Engineer: The target is a bacterial 2Fe-2S ferredoxin-type domain-containing protein: MPKVRFLQNGQVKEVEAKEGDSILQIALDAGIPMEHACGGNGFCTTCMCHVKEGMENLSPRNDREENMGVMNDPERLSCQAQVQGDVEVEVIEY

The starting nanobody, numbered sequentially along its chain, is: QVQLQESGGGLVQAGGSLRLSCAASGFISEYDNNGWYRQAPGKEREFVAWIFSDDETAYADSVKGRFTISRDNAKNTVYLQMNSLKPEDTAVYYCARADRRGYRAKLYWGQGTQVTVSS

A model of the two together, with the target as the first chain:
């Protein structure tokens, strides 16, 4: 099973994840707070995270990320990025 | 700062139509994305319709084919044409706007307009 490491507030939490789940869903299921003002639809950037390692293990960036201007490493919308392998992400506060 | 003001809500019989408007003022851009959400009593706010700055649209399955989102950039106004209304469409409708000028686009919300569909 993929392992997702969440870096938040100077701390690291590692979660076993189901392949295909979004970073946002994995965080919420594990009790890790992530803002998602649009409801996880890719219409905002409040769920933005920075991928520290394993960008190649996430689904490709999609049209919703493109429309929100989230096209450059290390940025991903956590609601749109599906986990396919091990990844480490930094949770962006605010 | 963006301010959004909805209008056009009201009471309508099932099968009827309403057109909601959302006028935007303040720090706005033609590159902003816009949409509508709704919230029925005791339920979570849910997505209804979205229009991107390039005119691509998205709709919730429950309204697809009945609702149409559009905008007039010259008036900084977004519209929701609601046809074939059902009692299940009764809710407070909120206009939403995502500001794309900033690196971190946030959603701005209007105060809501009540739509009530009677059987």
């Amino acid at each position: 099973m993929p392992k997702v490491r969440f870096l938040q507030n100077g701390q690291v939490k590692e979660v076993e994840a189901k392949e295909g789940d979004s970073i946002l869903q994995i965080a919420l299921d594990a009790g890790i707070p992530m803002e998602h003002a649009c409801g996880g639809n890719g219409f905002c950037t409040t769920c933005m995270c920075h991928v520290k390692e394993g960008m190649e293990n996430l689904s490709p960036r999609n049209d919703r990320e493109e429309n929100m201007g989230v096209m450059n490493d290390p940025e991903r919308l956590s609601c749109q990025a599906q986990v396919q392998g091990d990844v480490e992400v930094e949770v962006i506060e605010y | 700062q963006v301010q959004l003001q909805e209008s056009g809500g009201g009471l309508v019989q099932a099968g009827g139509s309403l057109r909601l408007s959302c006028a935007a003022s303040g720090f706005i851009s033609e590159y902003d994305n816009n949409g509508w959400y709704r919230q029925a009593p005791g339920k979570e706010r849910e997505f209804v319709a979205w229009i991107f700055s390039d005119d691509e649209t998205a709709y919730a399955d429950s309204v697809k084919g009945r609702f149409t989102i559009s905008r007039d950039n010259a008036k900084n106004t977004v519209y929701l044409q609601m046809n074939s209304l059902k009692p299940e469409d009764t809710a407070v409708y909120y206009c939403a706007r995502a500001d794309r000028r900033g690196y971190r686009a946030k959603l701005y919300w209007g105060q809501g307009t009540q739509v009530t569909v009677s059987s």

Analyst: All structures and binding outcomes here are computed predictions rather than measurements.

Engineer: In the first round, what comes of D54→N in the binder's CDR2, with R104→F and L107→F in CDR3?

Analyst: The design is far superior by the score and becomes the running best. N54 hydrogen-bonds to target N67, which aspartate only grazes. F107 keeps leucine's packing against target C38 and C44 and adds A37, while F104 only brushes target Y94, where arginine packs. The pose shifts, and binder R100 and A105 lose hydrogen bonds. The amide and the ring at 107 plausibly help, but neither is isolated.

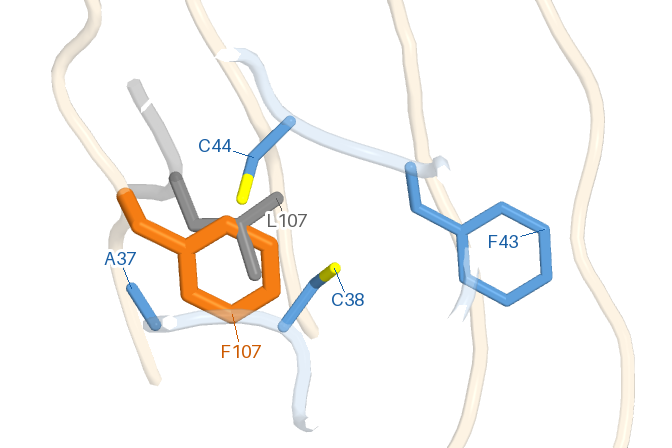
L107→F beside target A37, C38, F43 and C44, with the old side chain gray, the new one orange and target residues blue. Throughout, dashed lines are the polar contacts of just the one model drawn; the discussion ignores those that don't recur across predictions.

Engineer: What about F52→M in CDR2, with R100→Y and A105→D in CDR3?

Analyst: Far inferior by the score. F52 lies against target F43, R64, N67 and M68, whereas R100 and A105 make only glancing contact. Losing that ring may matter, but the variant has no reliable pose to examine.

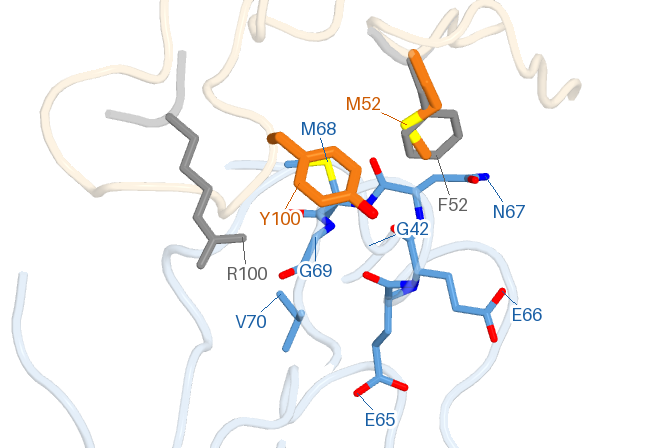
F52→M and R100→Y laid onto the earlier design's pose, near target N67, M68 and G69.

Engineer: And W50→R in CDR2 with F107→W?

Analyst: That pair is inferior by the score. The binder sits differently: R50 hydrogen-bonds to the backbone of target M68 and G69, replacing tryptophan's contact with target F43. W107 leaves target A37 and C38 to lie on C44, T45 and M68. The polar bonds may be a poor trade for aromatic packing.

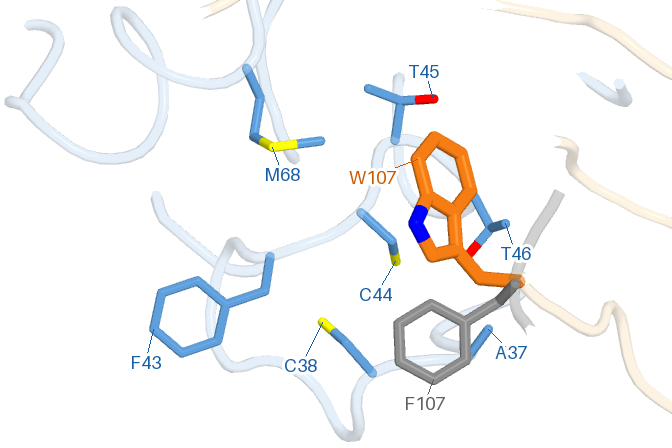
F107→W among target A37, C38, C44, T45 and M68.

Engineer: How do D32→S in CDR1, S53→Y in CDR2 and D99→E in CDR3 fare?

Analyst: By the score, they are inferior. None of these positions starts with a lasting contact, and only Y53 gains one, against target N67. Binder N33 and A58 lose their packing, and binder E56 hydrogen-bonds to target N67 but approaches target D63, possibly causing repulsion.

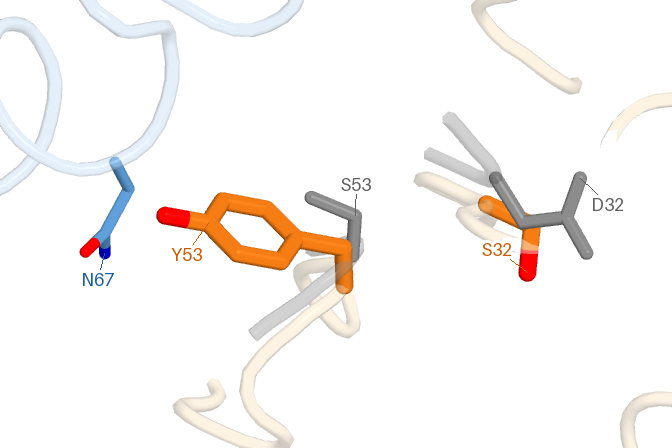
S53→Y and D32→S, shown with target N67.

Engineer: What does a round with F104→M and F107→I give?

Analyst: A design far inferior by the score. M104 settles against target I92 and Y94, but I107 loses target C44, and binder N33 comes off target M68. The smaller, branched isoleucine probably cannot span the patch that phenylalanine covers.

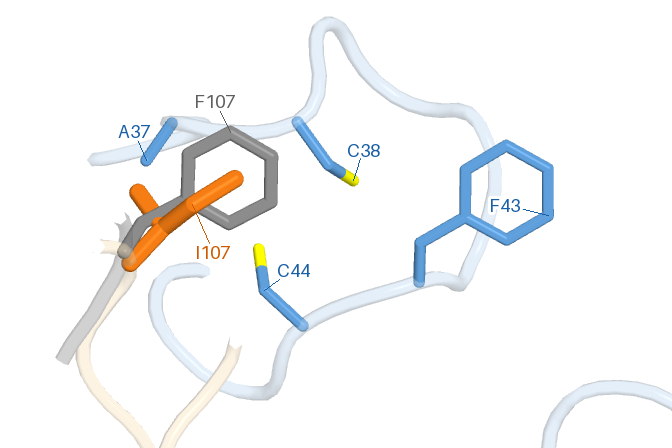
F107→I beside target A37, C38, F43 and C44.

Engineer: And A98→F, R100→T and F107→W, all in CDR3?

Analyst: They are far inferior by the score. A98 lightly touches target F43 and C44, R100 grazes target T45, and F107 already covers target C44. Two enlarged side chains may crowd that spot, though the variant's placement is uncertain.

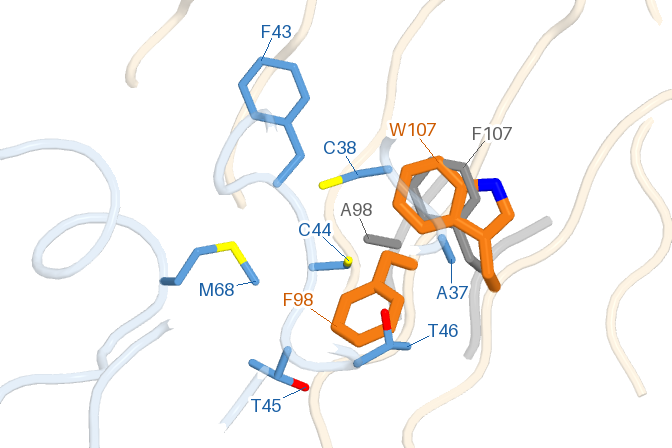
F107→W and A98→F near target C38, F43 and C44.

Engineer: What if D99→E comes with K106→Y, also in CDR3?

Analyst: The result is superior by the score, and both edits carry forward. Neither position steadily touches the target before or after, but binder R100 gains a salt bridge to target E75. That suggests an indirect effect through the loop's shape.

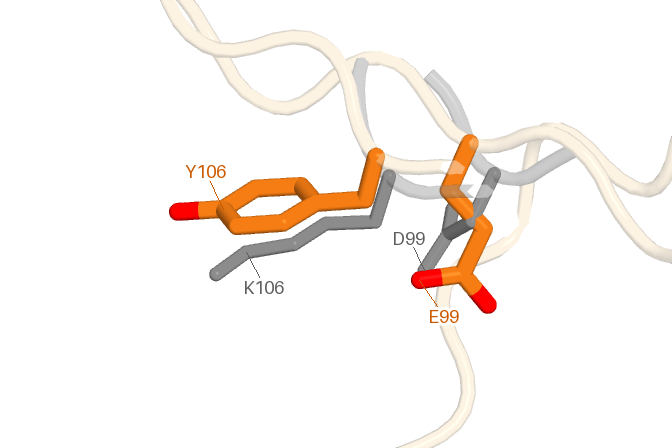
D99→E and K106→Y, with no target residue near enough to draw.

Engineer: What about D32→S together with the CDR2 edit A58→E?

Analyst: It is inferior to the running best by the score. Position 32 still makes no lasting contact. E58 keeps alanine's contact with target F43 and adds a salt bridge to target R64, but binder F52 comes off target M68, and binder N54 and E56 stop packing against target N67. Those losses may outweigh the gains.

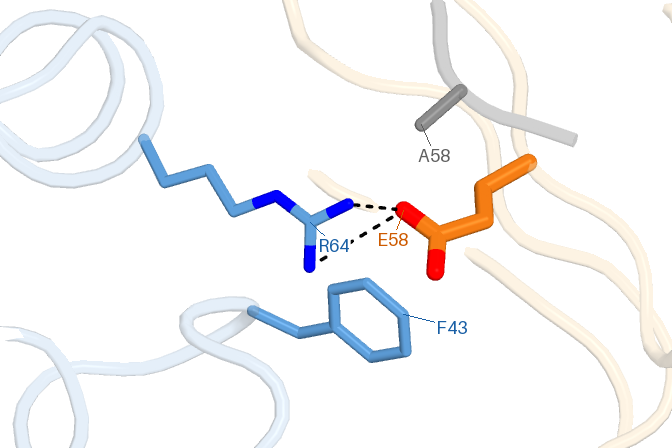
A58→E beside target F43 and R64.

Engineer: And N54→D, F104→E and A105→V?

Analyst: These prove far inferior by the score, with no dependable placement. In the running best, N54 hydrogen-bonds to target N67, F104 skims target Y94, and A105 nestles against target T45, T46 and Y94. Added negative charge or crowding by valine could be responsible.

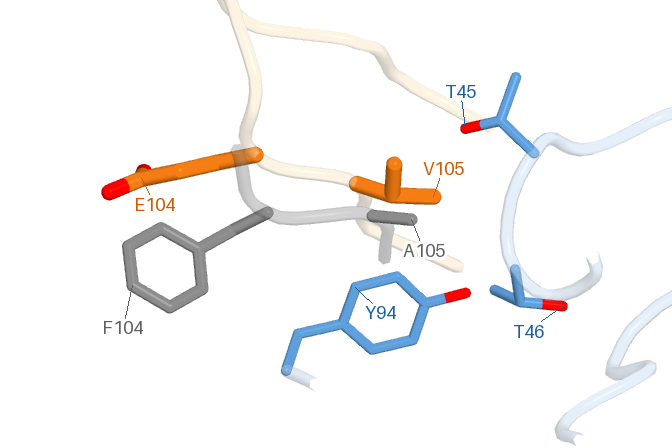
A105→V and F104→E near target T45, T46 and Y94.

Engineer: How does the round with N54→L, R100→G and F104→W go?

Analyst: It comes out inferior by the score. Leucine's side chain cannot hydrogen-bond to target N67, glycine gives up target T45 and the bridge to E75, and W104 finds no steady partner. Binder G102 and Y103 gain hydrogen bonds to target T45 and H50, which apparently do not compensate.

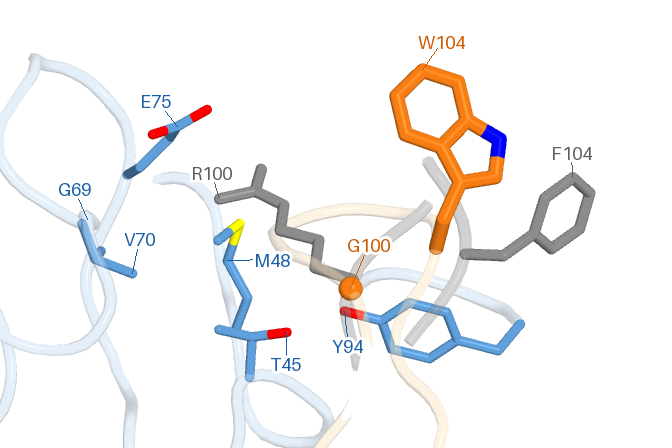
R100→G and F104→W near target T45, E75 and Y94.

Engineer: What comes of A98→S, Y103→L and A105→G in CDR3?

Analyst: Superior by the score, so this becomes the running best. S98 keeps alanine's contact with target C44 and adds a hydrogen bond to the backbone of target F43. G105 trades alanine's packing for a backbone hydrogen bond to target Y94, while L103, like tyrosine, only skims the surface. Small residues may let the loop settle into these bonds, though no edit is isolated.

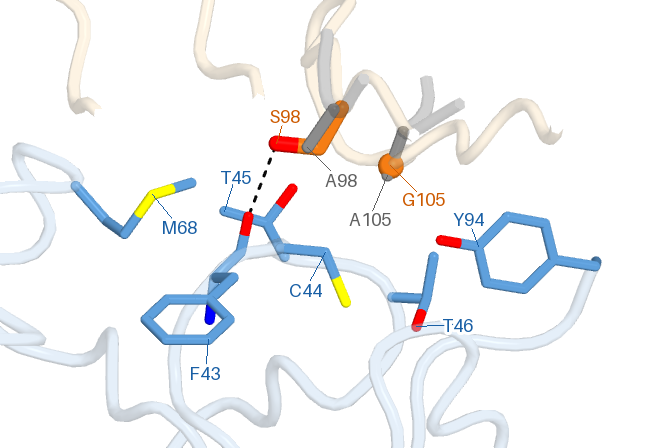
A105→G and A98→S among target F43, C44, T45 and Y94.

Engineer: And N33→Y in CDR1 with F52→L?

Analyst: By the score, far inferior, and the binder cannot be placed reliably. N33 rests on target M68, and F52 on target F43, N67 and M68. Tyrosine may be too bulky, or leucine a poor substitute for the flat ring.

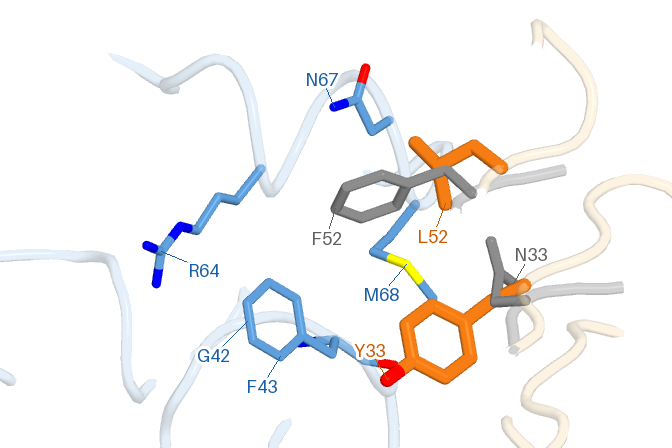
F52→L and N33→Y near target F43, N67 and M68.

Engineer: What about E99→R, G105→P and F107→L?

Analyst: This round is far inferior by the score. Position 99 merely shifts from grazing target T45 to grazing M68. Proline, rigid and lacking a backbone NH, loses the bond to target Y94, and L107 loses target C44. Either loss could contribute.

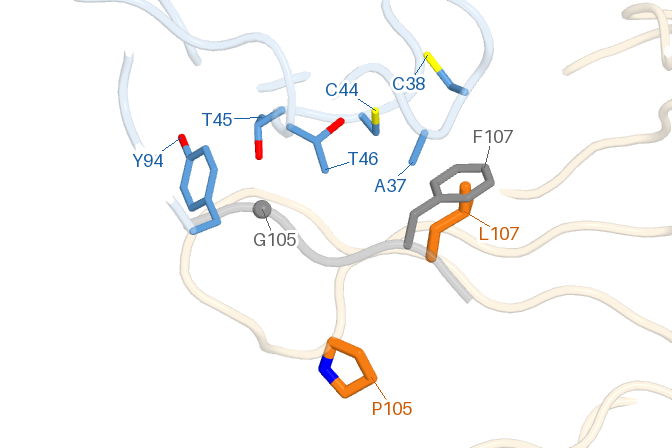
F107→L and G105→P near target C38, C44 and Y94.

Engineer: How do S98→V and F107→M fare?

Analyst: The pair is far inferior by the score. Valine touches target F43 and C44 but has no hydroxyl for serine's hydrogen bond. M107 keeps target A37 and C38 yet misses C44, again suggesting that phenylalanine fits this patch better.

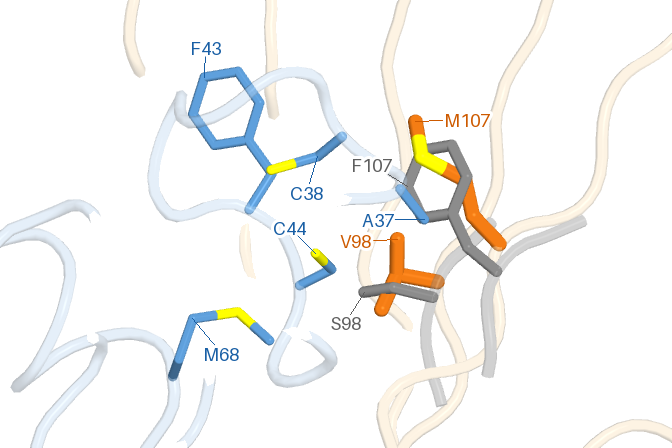
F107→M and S98→V beside target A37, C38, F43 and C44.

Engineer: And S98→R, F104→I and Y106→L?

Analyst: Far inferior by the score. In the running best, S98 tucks against target F43 and C44, F104 now rests on target I92 and Y94, and Y106 grazes target T46. Arginine may not fit serine's space, but no trustworthy pose shows the cause.

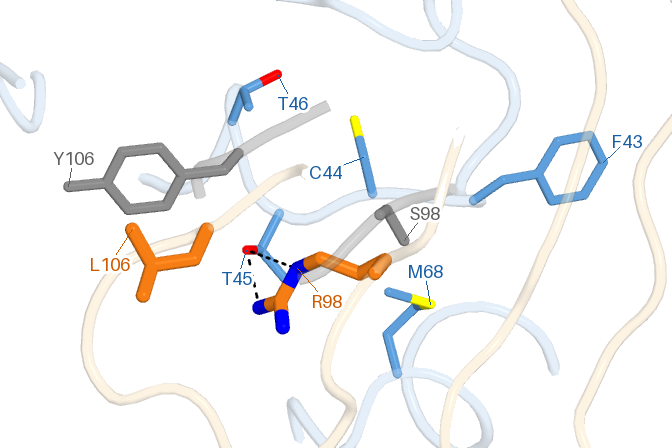
S98→R and Y106→L near target F43, C44 and T46.

Engineer: What do A58→G, F104→R and G105→A give?

Analyst: A result far inferior by the score. G58 loses target F43, and R104 loses target I92 and Y94. A105 packs against target T45, T46 and Y94 but lacks glycine's hydrogen bond. The lost nonpolar contacts are a plausible cause.

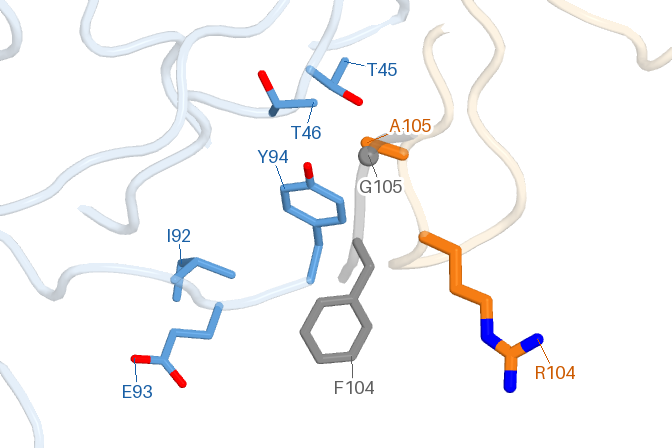
G105→A and F104→R near target T45, T46, I92 and Y94.

Engineer: Which design is best overall?

Analyst: The one carrying D54→N, A98→S, D99→E, Y103→L, R104→F, A105→G, K106→Y and L107→F. It is far superior to the start by the score, with a confidently predicted interface. Its sequence is: QVQLQESGGGLVQAGGSLRLSCAASGFISEYDNNGWYRQAPGKEREFVAWIFSNDETAYADSVKGRFTISRDNAKNTVYLQMNSLKPEDTAVYYCARSERRGLFGYFYWGQGTQVTVSS

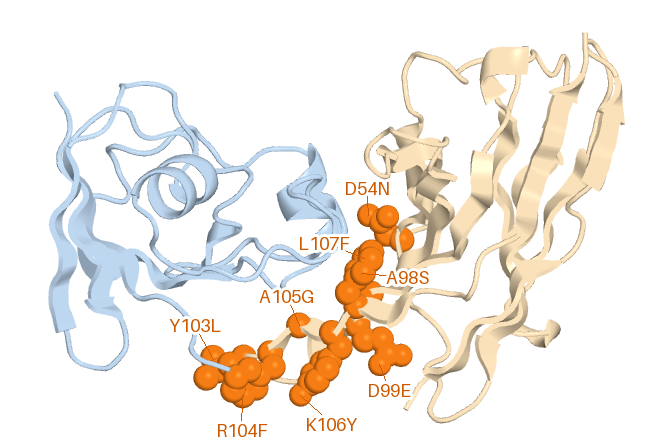
The final complex, with the target pale blue, the binder pale orange and side chains that differ from the start as orange spheres.

Engineer: What does this target want from a binder?

Analyst: The predictions favor aromatic binder residues F47, W50 and F52 around target F43, with A58 alongside and binder Y37 bonded to the backbone of target C38. They favor phenylalanine at 107 across target A37, C38 and C44, and at 104 against target I92 and Y94. The preferred polar links are an amide at 54 for target N67, a small hydroxyl at 98 for the backbone of target F43, arginine at 100 for target E75, and glycine's backbone at 105 for target Y94.

They disfavor aliphatic replacements at 52 or 107, tryptophan at 107, bulk at 98 or 105, and charge at 104. Because every round combines edits, each single-position preference remains an inference.